Scientist: The target is an AP2 domain-containing protein from Verrucomicrobiae, possibly just one domain of it: MSQPDPNYAIARIDLPDAGTHGWQVRLQRRGIKYAKFFGDRVHGHPEHALLAARRWRNALLEKLTDQARICERSPRNSSGVVGVSKITVSAANGTTYHFWQATWSPAPGQRRCVKFSIKRYGDREAFQRAVEARTEGIND

The starting binder is: SDFDKLQNAAKKVKNAKILKKFEKAVEKFKKKYGKKGLKKFLKYLEKDLSGKSEYYENMRTAVVTAIQ

Colleague: All structures and outcomes here are computed predictions, untested by experiment.

Scientist: The binder's last residue, Q68, rests against the target's I13. Q68L: keep or toss?

Colleague: Toss; predicted binding worsens sharply, and no reliable pose emerges. Leucine might seem a natural partner for isoleucine, but this chain end may need a polar side chain.

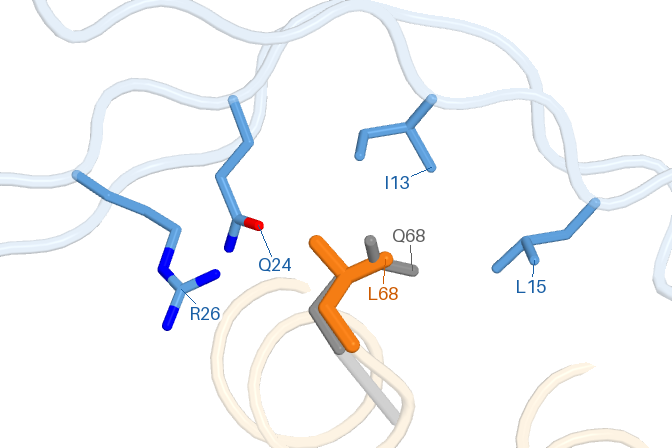
Q68L near target I13 and L15, with the old side chain gray, the new one orange and target residues blue. Here and below, any dashes link polar atoms that lie close in one sampled model; the text goes by what most predictions agree on, which may be fewer bonds.

Scientist: In the binder's fourth helix, E57 grazes target F37 and V42, while I67 lies against L15. How does E57R+I67S stack up against the running best?

Colleague: Far behind in predicted binding, with no dependable placement. Either the charge reversal or the loss of a hydrophobic side chain could be responsible.

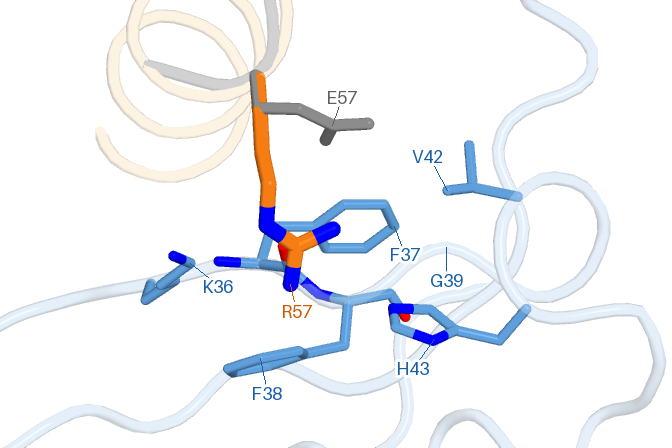
E57R, overlaid on the earlier pose, near target F37 and V42.

Scientist: Binder T61, in that helix, touches target A35 and K36 and hydrogen-bonds to F37's backbone. How does T61V compare in affinity?

Colleague: It is predicted to fall far short, and its pose is uncertain. Valine has threonine's shape without the hydroxyl, suggesting that the hydrogen bond to the target strand matters.

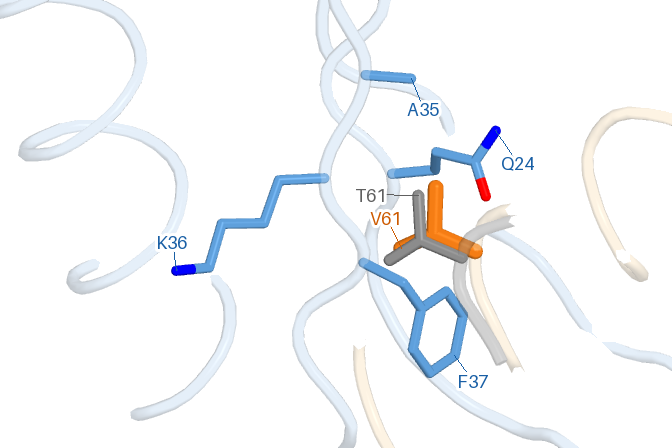
T61V beside target A35, K36 and F37.

Scientist: L42, in the binder's third helix, sits against target A18 and T20. Would you expect L42I to help engagement?

Colleague: No, it should greatly hinder it, and the model cannot settle on a pose. Isoleucine is equally greasy but branches nearer the backbone, so shape probably counts here.

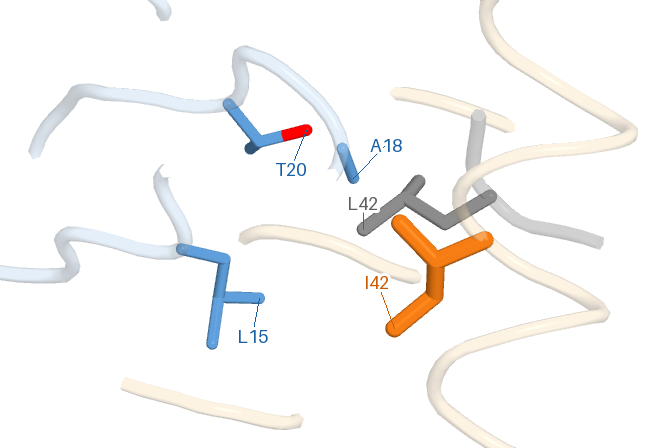
L42I, overlaid on the earlier pose, near target A18 and T20.

Scientist: Back to binder E57, which only brushes target F37 and V42. Is E57Y positive, negative or null for affinity?

Colleague: Strongly negative, the prediction says, with no convincing docking. Such light contacts don't explain that, though the site may prefer an acid or lack room for a ring.

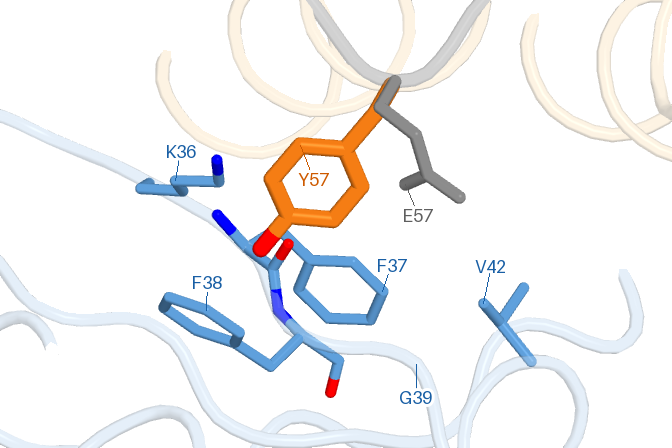
E57Y, overlaid on the earlier pose, near target F37 and V42.

Scientist: Does T61Q, replacing the binder's hydrogen-bond partner for the target's F37 backbone, favour binding or disfavour it?

Colleague: It heavily disfavours predicted binding and leaves the placement unresolved. Glutamine can form hydrogen bonds but is probably too long. Together with valine, that points to a need for a short side chain bearing a hydroxyl.

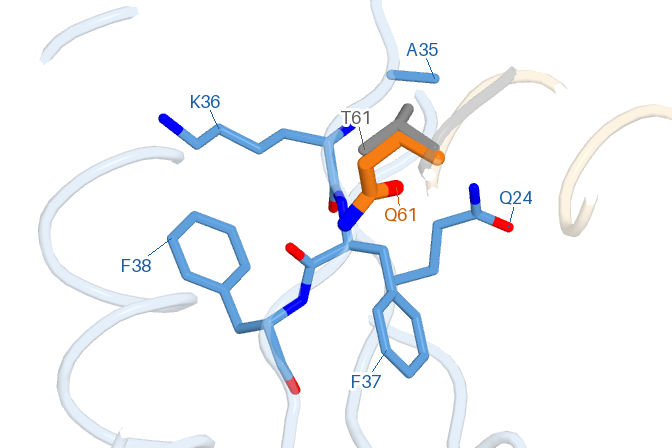
T61Q, overlaid on the earlier pose, near target A35, K36 and F37.

Scientist: One helical turn along, binder T65 hydrogen-bonds to target Q24. Keep or toss T65H?

Colleague: Toss; modelled binding worsens, and there is no trustworthy pose. The bulkier ring may be unable to put a polar atom where threonine does.

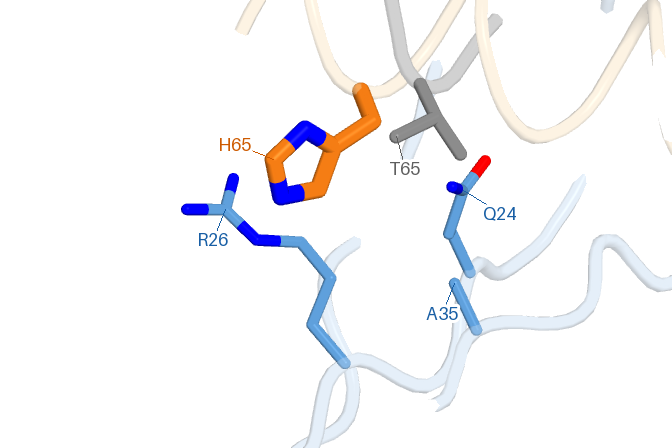
T65H near target Q24 and R26.

Scientist: Where does Q68N, shortening the binder residue against target I13, stand relative to the running best?

Colleague: Behind it in predicted binding, though N68 still touches I13. It suffers less than leucine, so the amide seems useful, and glutamine's extra reach may suit the site better.

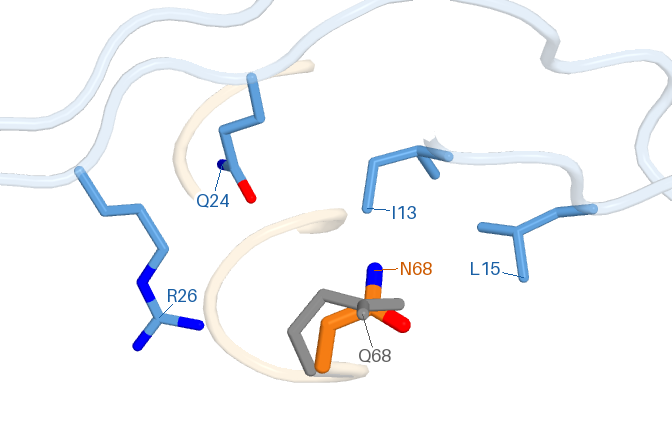
Q68N near target I13 and L15.

Scientist: T65N puts an amide in place of the binder hydroxyl facing target Q24. How does its affinity compare?

Colleague: The computed result falls well short of the running best, without a credible pose. As with histidine, polarity alone seems insufficient; threonine's particular geometry probably matters.

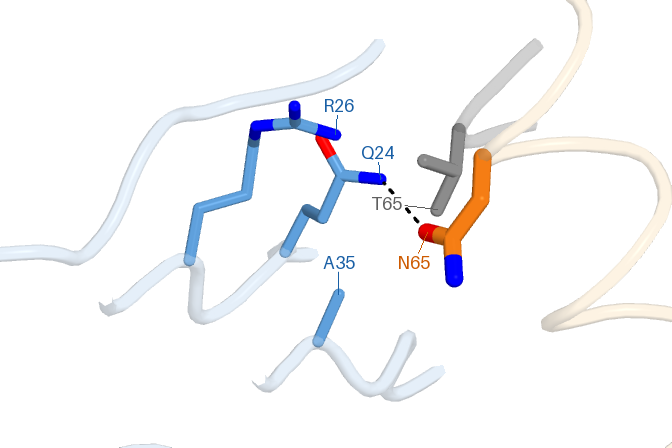
T65N near target Q24 and R26.

Scientist: Would L42V, trimming the binder side chain against target A18 and T20, help engagement?

Colleague: No, it is expected to hinder it badly, and no clear binding mode remains. Valine branches early like isoleucine and is shorter still, so it probably misses the surface leucine reaches.

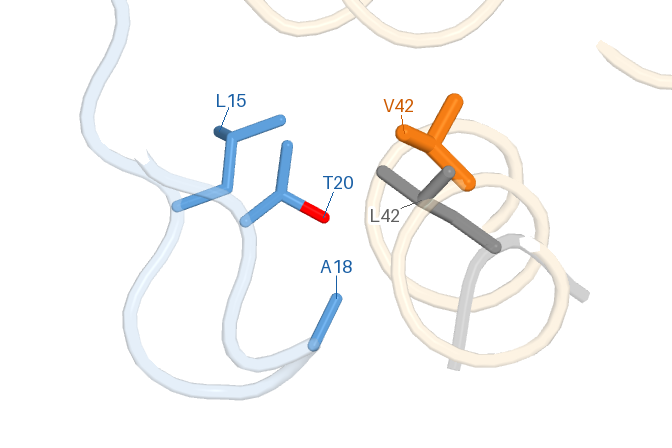
L42V, overlaid on the earlier pose, near target A18 and T20.

Scientist: Binder L42 touches target A18 and T20, and nearby E46 leans on T20 and hydrogen-bonds to it. How would you rate L42T+E46D?

Colleague: Very negative for predicted affinity, with the pose in doubt. Both side chains shorten, which could loosen the third helix's hold on T20, but their effects can't be separated.

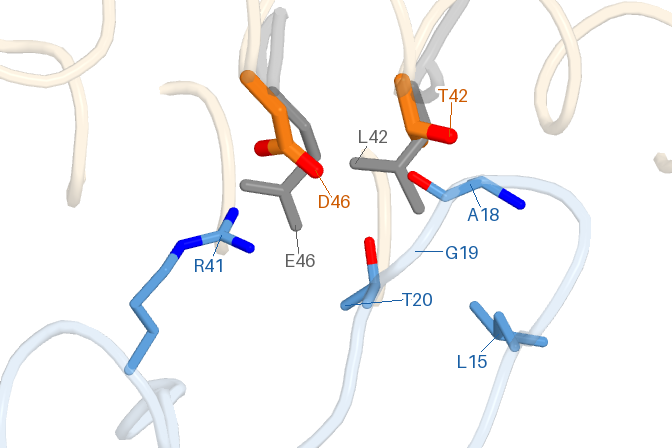
L42T+E46D, overlaid on the earlier pose, near target A18, T20 and R41.

Scientist: D4, in the binder's first helix, has no lasting target contact, while R60, in the fourth, lies against target F37. Does D4S+R60Q favour binding?

Colleague: It favours it in the prediction and becomes the running best. S4 stays clear of the target, Q60 keeps the F37 contact, and binder E46 gains a salt bridge to target R41. Removing a positive charge may ease the approach to R41, but neither mutation can be credited alone.

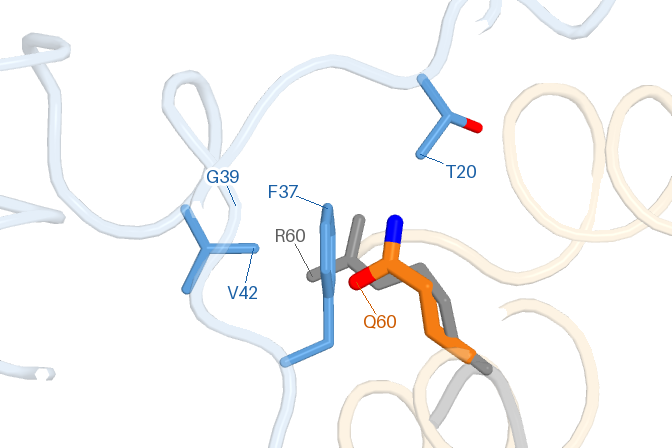
R60Q near target F37 and V42.

Scientist: On that background, binder E57 grazes target V42 and H43, and L42 sits against A18 and T20. L42N+E57Y: keep or toss?

Colleague: Toss; predicted binding drops steeply, with no reliable placement. E57Y was already damaging alone, so this says little about asparagine, although it does remove leucine's hydrophobic surface.

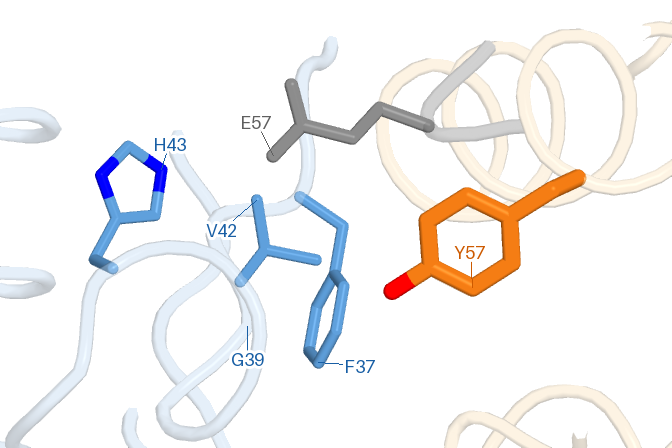
E57Y, overlaid on the earlier pose, near target V42 and H43.

Scientist: Binder G51, in a loop, makes no consistent contact, and V64, in the fourth helix, nestles against target I13 and F37. How does G51S+V64I stack up?

Colleague: Behind the running best, by prediction. S51 makes no lasting contact either, while I64 keeps F37 but trades I13 for T20. The extra carbon may shift the packing, though serine could also contribute.

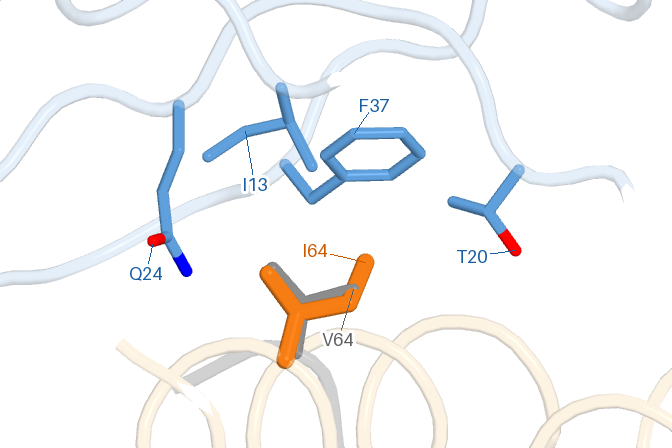
V64I among target I13, T20 and F37.

Scientist: E57R+V64F changes the binder's light contact with target V42 and H43 and its packing against I13 and F37. How does its affinity compare?

Colleague: It is modelled as far weaker than the running best, with no settled pose. Phenylalanine may crowd the site, but E57R appeared in another poor pair, so the cause stays ambiguous.

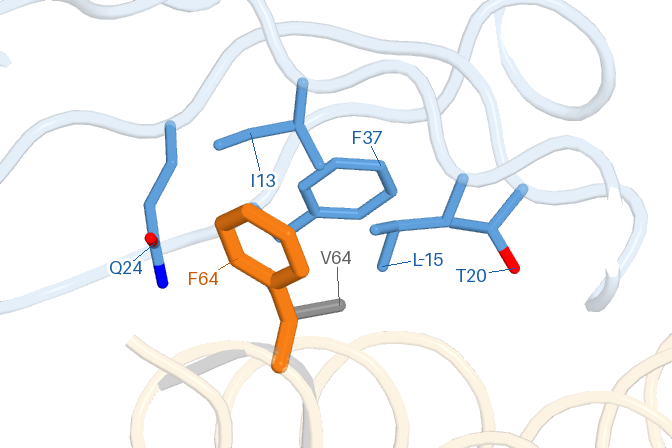
V64F, overlaid on the earlier pose, among target I13, L15 and F37.

Scientist: Binder I67 makes a hydrophobic contact with target L15. Would you expect I67K to help?

Colleague: No, it should hinder engagement severely, and the docking becomes uncertain. A charged tip probably suits L15 poorly, consistent with the earlier pair containing polar serine here.

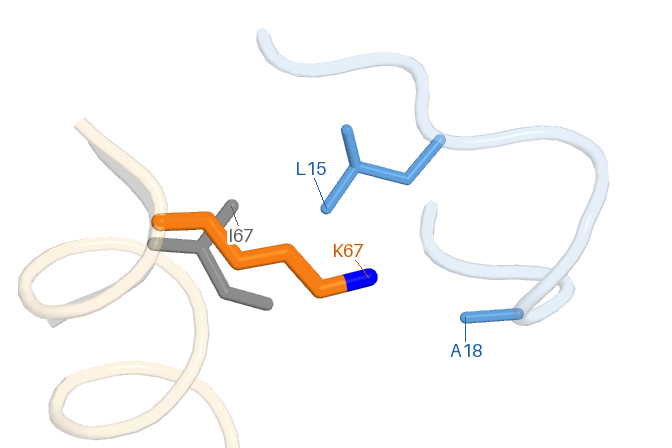
I67K near target L15 and A18.

Scientist: Now G51P, at the binder's loop glycine with no regular target contact. Positive, negative or null?

Colleague: Positive for predicted affinity, so it joins the running best. P51 brushes target V42, while binder E46 gains contact with target G19 and a backbone hydrogen bond with R41. Proline restricts the backbone in a way glycine and serine don't, and may steady the loop and neighbouring helix.

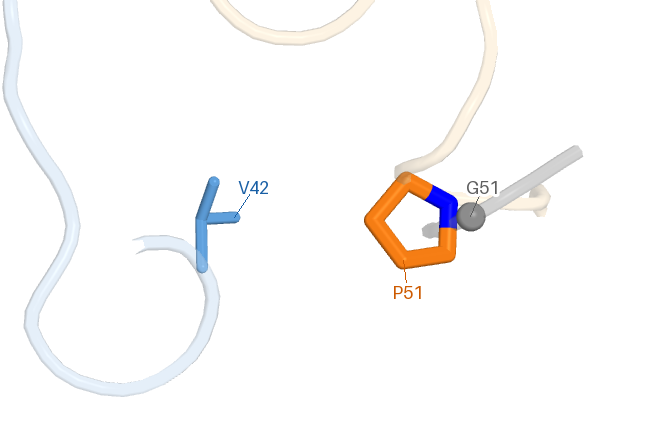
G51P beside target V42.

Scientist: Next door, binder S50 also lacks a steady target contact. Does S50K favour binding or disfavour it?

Colleague: It favours predicted binding and is carried forward. K50 makes no steady contact either, so the contacts don't explain the gain.

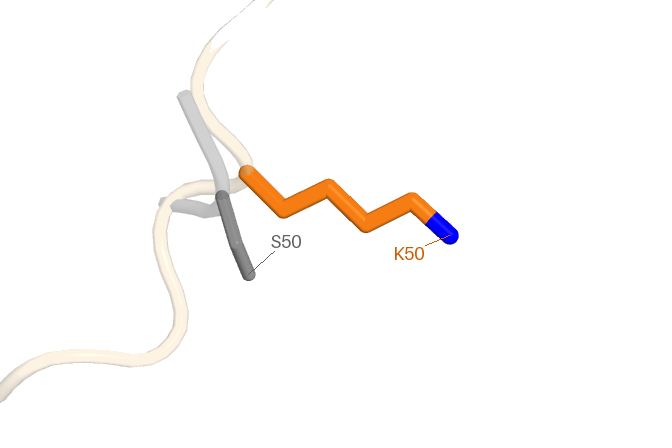
S50K, with no target residue close enough to be drawn.

Scientist: Which design comes out best overall?

Colleague: The one carrying D4S+S50K+G51P+R60Q, predicted to bind far better than the start, with a confidently modelled interface: SDFSKLQNAAKKVKNAKILKKFEKAVEKFKKKYGKKGLKKFLKYLEKDLKPKSEYYENMQTAVVTAIQ

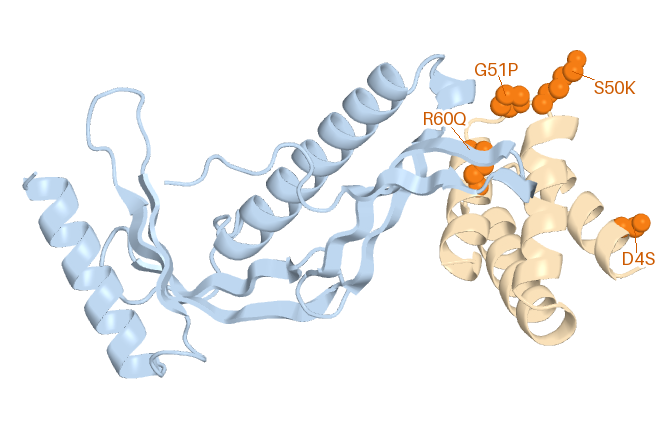
The final complex, with the target pale blue, the binder pale orange and the changed side chains as orange spheres.

Scientist: What does this target want from a binder?

Colleague: The predictions favour two helices with closely fitted side chains. In the binder's third helix, leucine at 42 covers target A18 and T20, and glutamate at 46 reaches T20 and R41. In the fourth, threonines at 61 and 65 hydrogen-bond to the target's F37 backbone and Q24. Hydrophobic V64 meets target I13 and F37, I67 meets L15, and glutamine at the terminus rests on I13.

Binder E57 ends up hydrogen-bonded to the target's G39 backbone and H43, which may explain why every variant replacing it fares badly. Binder Y56 hydrogen-bonds to target R41 and K43 touches A18, though neither is varied.

The predictions discourage early-branching residues at 42, a ring at 57, replacing either threonine, a charge at 67, leucine or asparagine at 68 and, less certainly, extra bulk at 64. They favour proline at 51 and lysine at 50 in the connecting loop, and glutamine at 60 together with serine at 4, all while leaving the main anchors intact.